The target is a DUF188 family protein from Halobacterium.

Target sequence: MQAVAIDTNALLLPATQPLRLFEELDRLLGDYDAVVPQAVHDELVALAAGAGETASAASVGVDLATDRCGTLRTDVSYADDALHALAVSEDVDAVVTNDGPLKERVLDAGTPVIHLRGRTQLTITRP

Starting minibinder sequence: MTDEERALAAFERFLDAYPFTPEQKETMREVVEANLPYSARHLAKIASPEEYERAARDFFRGIFLLTFPEAKEIFAEEAAQ

Folding the sequences together gives this model.
């Protein structure tokens, strides 16, 4: 069973793009477990509780993380660092992110990155 | 009736409530329709029936501003409709 970690920004995409996030993951991966580090979940909760423009998107992201993903406990408090650590340890088979700097870190660790292609699809970039 | 029917109706009222351009409406429809089940379930969780219209408008306003951040003045003109 493949494990795929999902970044905060990827969980915001359903609110801002005509992207069916989990349907695209189903298409690319078949059988997989979606996981979210605790740091990503905490970041989403904080964004959802804020007064900023991302609160609506983050609220949906929290629901998606709770309903569609398992949560991984980590000792790392920053979301990017937690996702990178999972890539280095090979605890996940791919990371879903549209963040350029995180993508580079994950690829450098030897782990594939799933990211947006166009407006409606996801694609895989391999190291 | 269904959560999705209720959310879509509220979305259409949101689109009619402000002077959005045709292009803004089209983009918002694409985004919202692709993700309607998630949005509908979320709105049903967070809003009582009495607060639903207000909660839905606030929700779709937030989505609009993420999609079109440069157009936030549309909402500053509450009397513009």
């Amino acid at each position: 069973m493949q494990a795929v970690a999902i970044d905060t920004n990827a969980l915001l995409l359903p609110a801002t793009q005509p992207l069916r996030l989990f349907e695209e993951l189903d298409r690319l991966l078949g059988d997989y477990d979606a996981v979210v580090p605790q740091a990503v979940h905490d970041e989403l909760v904080a964004l959802a509780a804020g007064a900023g423009e991302t609160a609506s998107a983050a609220s949906v992201g929290v629901d998606l993380a709770t309903d569609r993903c398992g949560t991984l406990r980590t000792d790392v408090s920053y979301a990017d660092d937690a996702l990178h650590a999972l890539a280095v340890s090979e605890d996940v088979d791919a990371v879903v992110t549209n963040d350029g700097p995180l993508k580079e870190r994950v690829l450098d660790a030897g782990t594939p990155v799933i990211h947006l292609r166009g407006r409606t699809q996801l694609t895989i970039t391999r190291p | 009736m269904t959560d999705e029917e209720r959310a879509l109706a509220a979305f259409e009222r949101f689109l009619d409530a402000y002077p959005f351009t045709p292009e803004q409406k089209e983009t918002m429809r694409e985004v919202v329709e692709a993700n309607l089940p998630y949005s509908a379930r979320h709105l049903a969780k967070i809003a009582s029936p009495e607060e639903y219209e207000r909660a839905a408008r606030d929700f779709f306003r937030g989505i609009f501003l993420l999609t079109f951040p440069e157009a936030k003045e549309i909402f500053a003109e509450e009397a513009a409709q």

All structures and binding outcomes here are computed predictions, and none has been checked by experiment.

## Trial 1: V31F

Problem. Binder Val31, in helix 2, rests against target Thr16 and Gln17. Would the V31F variant improve on the starting design, our first parent?

Solution. No, it is a predicted setback, and Val31 stays. The variant finds no reliable placement on the target, perhaps because an aromatic ring is too bulky here.

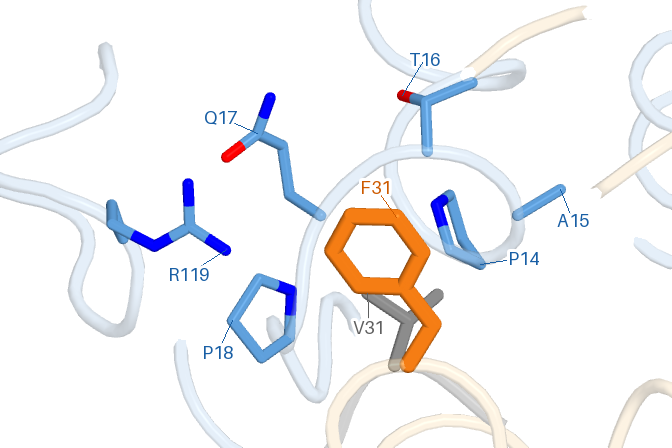
V31F near target Thr16 and Gln17, with the old side chain gray, the new one orange and target residues blue. Here and below, any dashes link polar atoms that lie close in one sampled model; the text follows the consensus of the predictions, so the two can differ.

## Trial 2: V31I

Problem. V31I adds one carbon to the same valine beside target Thr16 and Gln17. Does the variant bind less or more avidly than the parent?

Solution. More avidly, as modelled, and it becomes the parent. Ile31 keeps those contacts and reaches target Ala15, probably filling spare room while preserving valine's branched, nonpolar character.

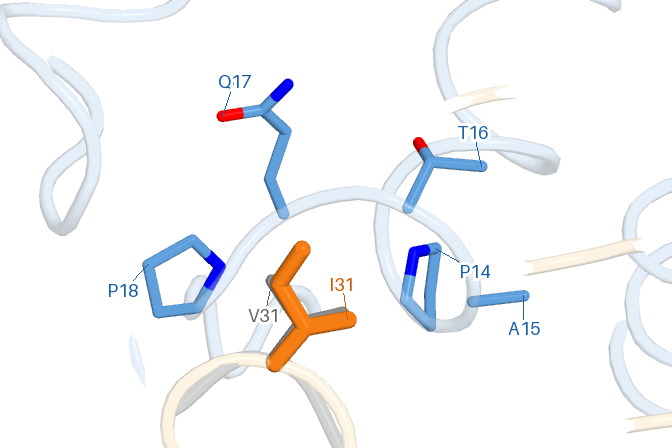
V31I beside target Ala15, Thr16 and Gln17.

## Trial 3: A34E

Problem. Binder Ala34, in helix 2, lies against target Pro18, and its backbone hydrogen-bonds to target Arg20. With A34E, would the complex be more or less stable?

Solution. Far less stable, by prediction, so Ala34 stays. No convincing bound arrangement emerges. Glutamate could in principle pair with the arginine, but the site may be too tight for it.

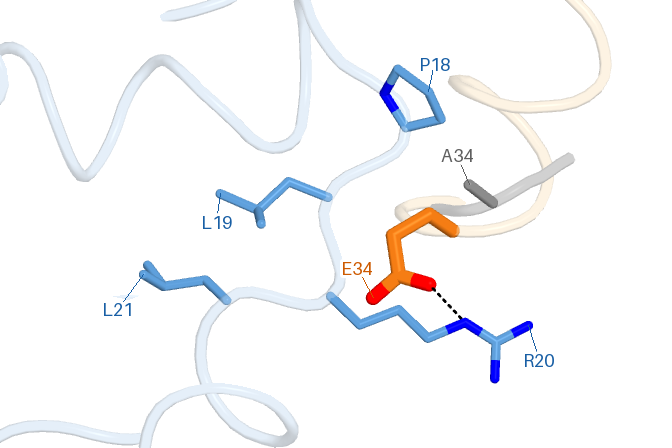
A34E with target Pro18, Leu19 and Arg20.

## Trial 4: D58E

Problem. Binder Asp58, in helix 3, only grazes target Ser56. Assess whether D58E damages binding.

Solution. It doesn't; predicted binding holds steady, and the parent is kept. Glu58 makes the same glancing contact, suggesting that extra length matters little at this edge when the charge is conserved.

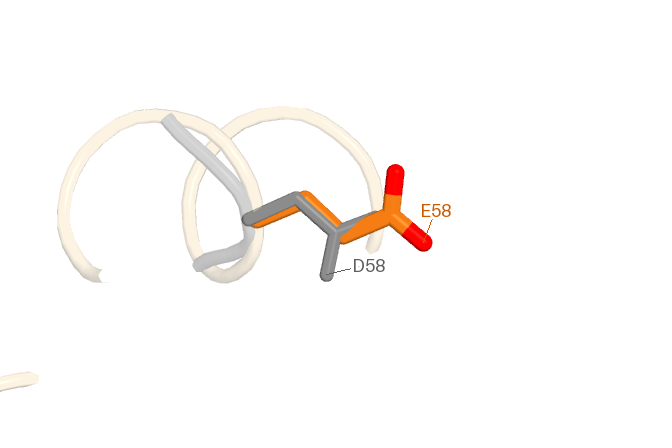
D58E, with no target residue close enough to be drawn.

## Trial 5: G62T

Problem. Binder Gly62, in helix 3, lightly brushes target Glu53 and Ser56. What happens to binding with G62T?

Solution. Binding is expected to deteriorate sharply, and Gly62 stays. The variant cannot be placed with confidence. Glycine's lack of a side chain probably permits a close approach that branched threonine obstructs.

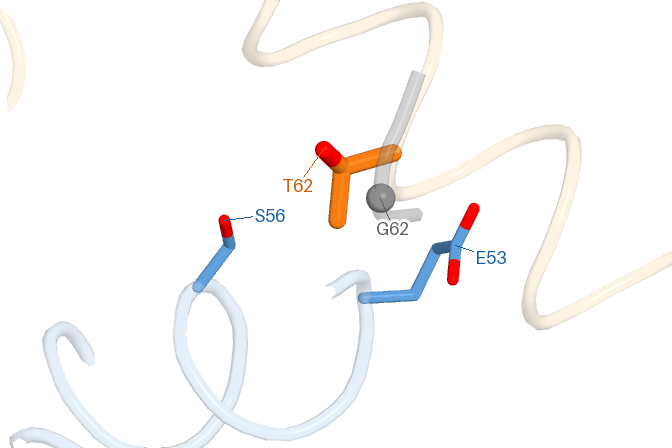
G62T near target Glu53 and Ser56.

## Trial 6: L66N

Problem. Binder Leu66, in helix 3, sits against target Thr16, Glu53 and Thr54. Would swapping the parent for the L66N variant improve our hit?

Solution. Yes, it is a predicted improvement and is carried forward. Asn66 only skims the same residues, so the contacts do not explain the gain. An amide may simply be comfortable among these polar neighbours.

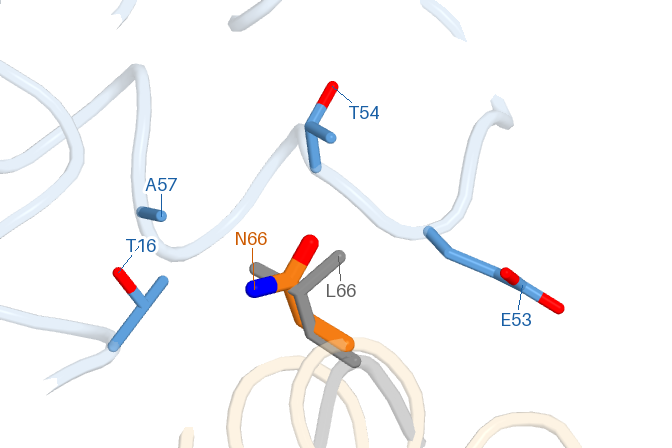
L66N with target Thr16, Glu53 and Thr54.

## Trial 7: A34R

Problem. A34R puts a long, positive side chain where binder Ala34 meets target Pro18 and Arg20. Does this variant bind less or more avidly than the parent?

Solution. Much less avidly, according to the prediction, and the change is dropped. No dependable complex is found. Since both charges fail here, size is the likelier problem.

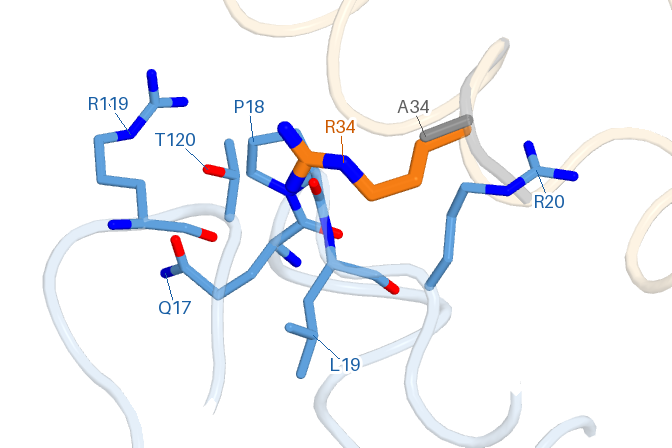
A34R laid onto the parent's pose, near target Pro18, Arg20 and Arg119.

## Trial 8: T67I

Problem. Binder Thr67, in helix 3, has no lasting contact with the target. If T67I went in, would the complex be more or less stable?

Solution. More stable, as computed, and this becomes the parent. Ile67 reaches target Thr16, while binder Asn66 settles against target Thr54. The larger, nonpolar side chain plausibly extends the buried surface.

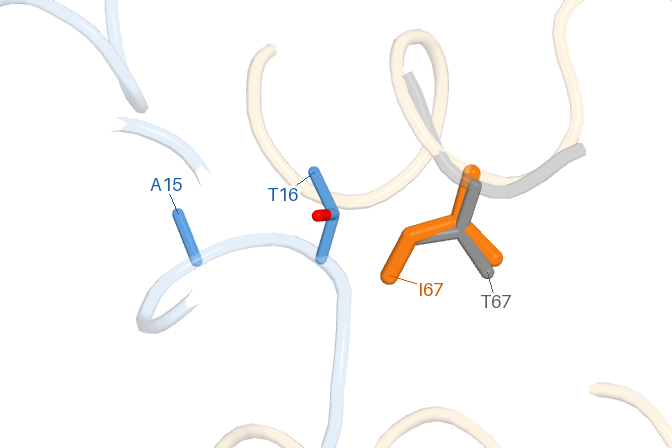
T67I beside target Ala15 and Thr16.

## Trial 9: E78D

Problem. Binder Glu78, in helix 4, does not consistently touch the target. Assess whether E78D damages binding.

Solution. It doesn't; modelled binding is about the same, and Glu78 stays. Asp78 also stays out of contact. Elsewhere, binder Ile31 picks up target Ala15, and binder Tyr38 trades its hydrogen bond with target Arg68 for one with target Glu23, with no evident net effect.

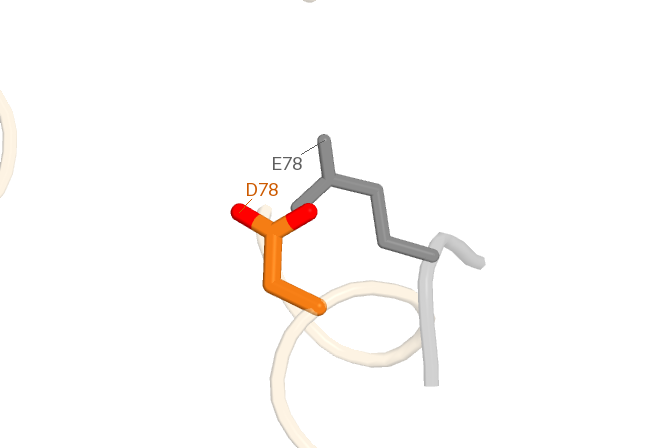
E78D, with no target residue near enough to show.

## Trial 10: I31H

Problem. Binder Ile31 now nestles against target Thr16, Gln17 and Pro18. What happens to binding when the binder carries I31H?

Solution. Predicted binding deteriorates greatly, so Ile31 stays. As with phenylalanine, no trustworthy pose appears. A flat ring probably fits poorly, and histidine's polar nitrogens may be costly to bury.

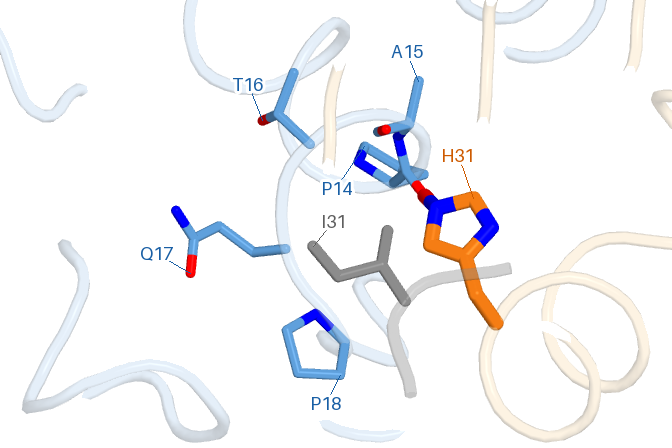
I31H with target Thr16, Gln17 and Pro18.

## Trial 11: I31V

Problem. I31V restores the original residue where binder Ile31 touches target Thr16, Gln17 and Pro18. Would this swap improve our hit?

Solution. No, a setback is predicted, and the parent stands. Val31 contacts target Ala15, Thr16 and Gln17 but misses Pro18, and binder Asn66 loses its packing against target Glu53. Isoleucine's extra carbon again seems to fill the site better.

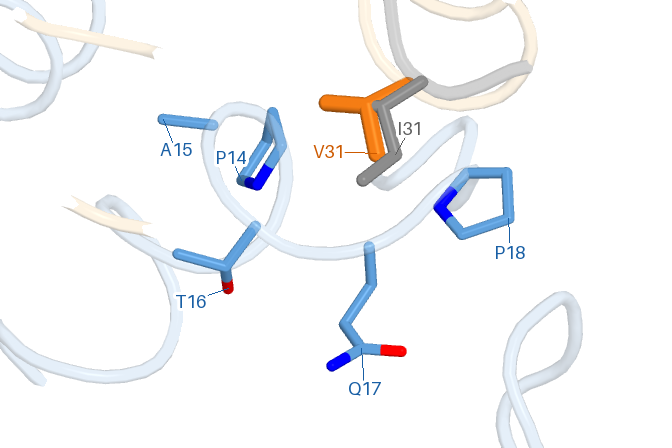
I31V beside target Ala15, Thr16, Gln17 and Pro18.

## Trial 12: L65H

Problem. Binder Leu65, in helix 3, makes only faint contact with target Glu53. Does the L65H variant bind less or more avidly than the parent?

Solution. Far less avidly, as modelled, and Leu65 stays. His65 presses against target Glu53 and hydrogen-bonds to its side chain and backbone. However, hydrogen bonds vanish between binder Asn35 and the target Leu19 backbone, binder Tyr38 and target Arg68, and the binder Phe59 backbone and target Ser56. The new attachment may pull the wider interface out of alignment.

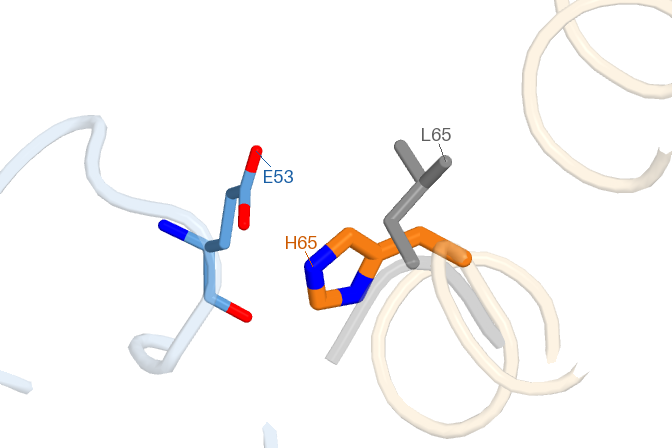
L65H next to target Glu53.

## Trial 13: H42K

Problem. Binder His42, in helix 2, hydrogen-bonds to target Ser59 and Asp63 and lies against both and Val60. With H42K, would the complex be more or less stable?

Solution. Much less stable, by prediction, so His42 stays. Lys42 retains only packing against target Ser59. Binder Lys45 also loses its salt bridge to target Asp67, and binder Asn66 its packing against target Glu53. A flexible positive chain apparently cannot replace a ring that both packs and directs hydrogen bonds.

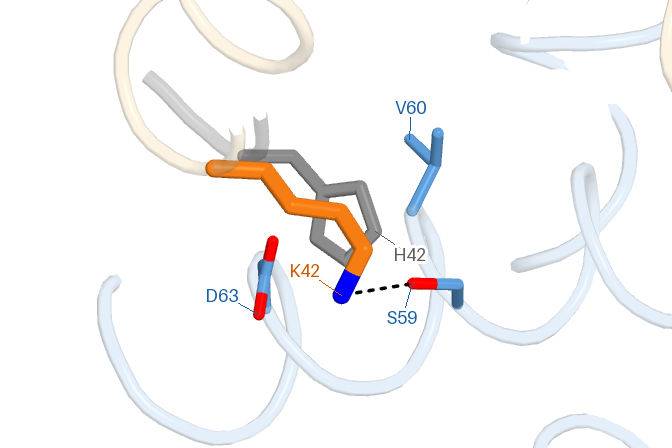
H42K with target Ser59, Val60 and Asp63.

## Trial 14: I31T

Problem. I31T introduces a hydroxyl where binder Ile31 meets target Thr16, Gln17 and Pro18. Assess whether it damages binding.

Solution. It does; computed binding suffers badly, and the change is discarded. Thr31 keeps target Thr16 and Gln17 but loses Pro18. Similarly shaped valine costs less, which suggests that polarity adds to the penalty for being smaller.

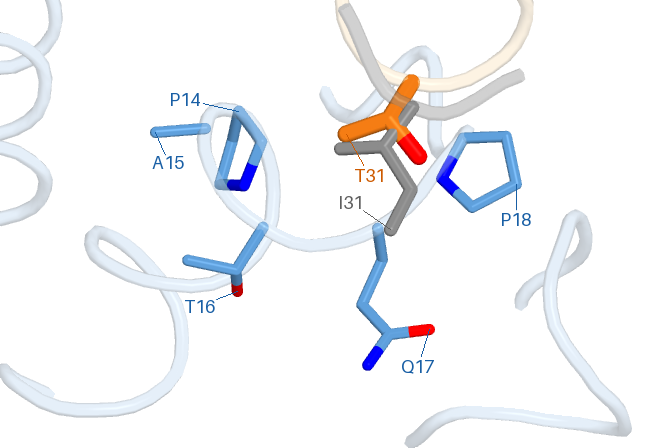
I31T near target Thr16, Gln17 and Pro18.

## Trial 15: S39L

Problem. Binder Ser39, in helix 2, makes no persistent contact with the target. What happens to binding with S39L?

Solution. Binding is predicted to improve, and the variant becomes the parent. Leu39 reaches target Val60. Binder Ile31 adds target Ala15, while binder Tyr38 packs against target Pro14 and hydrogen-bonds to the target Phe22 backbone.

In exchange, binder Tyr38 gives up its hydrogen bond to target Arg68, the binder Phe59 backbone its bond to target Ser56, and binder Asn66 its contact with target Thr16. The added nonpolar packing probably outweighs these losses.

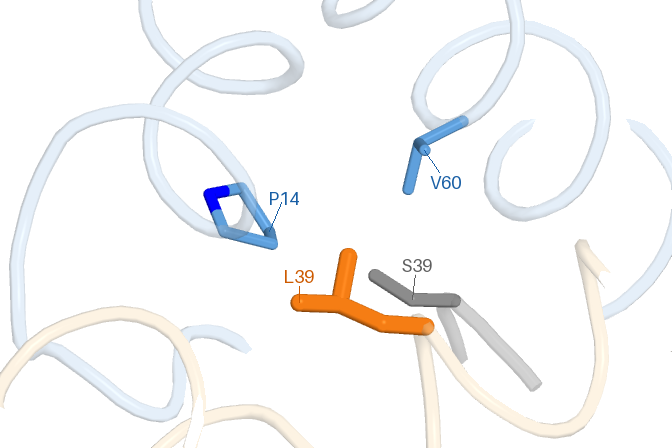
S39L with target Pro14 and Val60.

## Trial 16: N66L

Problem. Binder Asn66 now rests against target Glu53 and Thr54. Would restoring leucine through N66L improve our hit?

Solution. No, it is predicted to be a lateral change, and Asn66 stays. Leu66 keeps those contacts and adds target Thr16, while binder Ile63 gains target Ala57. Asparagine's earlier advantage seems to depend on its surroundings, which now include Ile67 and Leu39 in the binder.

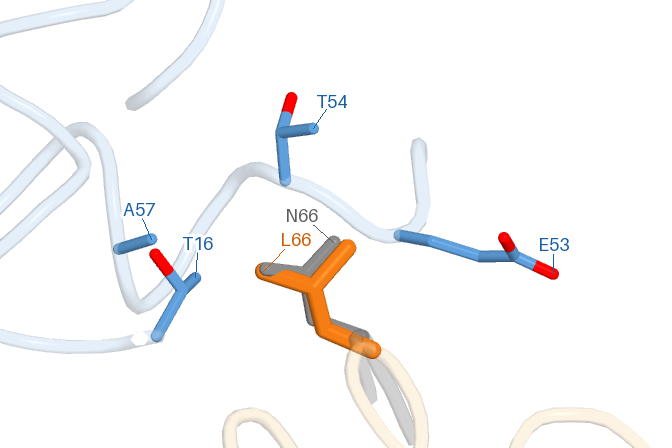
N66L beside target Thr16, Glu53, Thr54 and Ala57.

## Trial 17: P49A

Problem. Binder Pro49 lies in a loop, without regular target contact. Does the P49A variant bind less or more avidly than the parent?

Solution. About equally avidly, as computed, and the parent is kept. Ala49 does not engage the target either, so the interface probably has little need of proline's rigidity here.

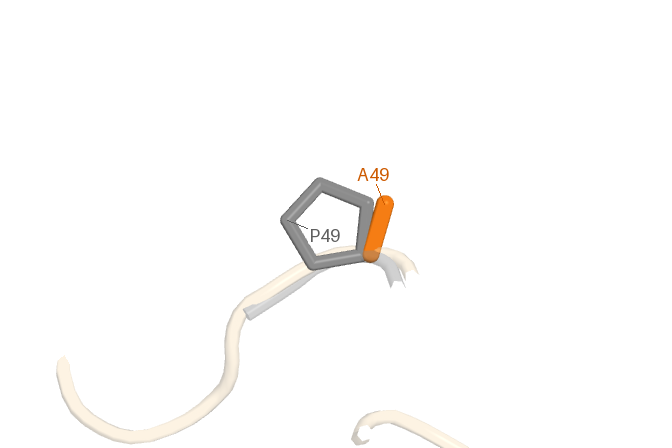
P49A, with no target residue within drawing range.

## What the target wants from a binder

The best design carries V31I/S39L/L66N/T67I. It is predicted to bind far better than the starting design, and its interface is modelled with confidence.

Final sequence: MTDEERALAAFERFLDAYPFTPEQKETMREIVEANLPYLARHLAKIASPEEYERAARDFFRGIFLNIFPEAKEIFAEEAAQ

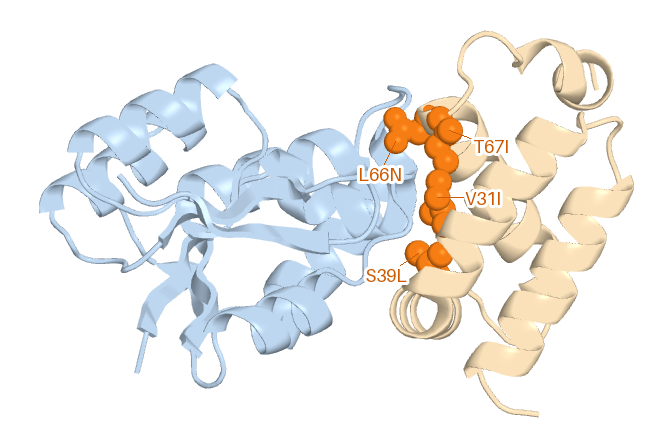
The final complex, with the target pale blue, the binder pale orange and side chains that differ from the start as orange spheres.

The predictions favor nonpolar side chains of the right size against the target's Ala15 to Pro18 stretch and its Val60, supplied by binder Ile31, Ile67 and Leu39. The last two replace small polar residues that made no consistent contact. At binder position 31, isoleucine beats valine, and rings or a hydroxyl fare poorly. The predictions also favor small residues at binder positions 34 and 62, and His42 facing target Ser59 and Asp63. In the final setting, binder position 66 accepts asparagine or leucine.

Other binder residues support the modelled interface but were never varied. Glu30 pairs with target Arg119, Arg41 with target Asp67, and Lys45 with target Asp63 and Asp67. Binder Asn35 and Tyr38 combine packing with hydrogen bonds to the target backbone, while binder Phe59 and Ile63 cover target Ser56.

The changes tried at binder positions 58, 78 and 49 make little predicted difference. The predictions argue against long charged residues at 34, threonine at 62, lysine at 42 and histidine at 65, where new local hydrogen bonds come with losses across the interface.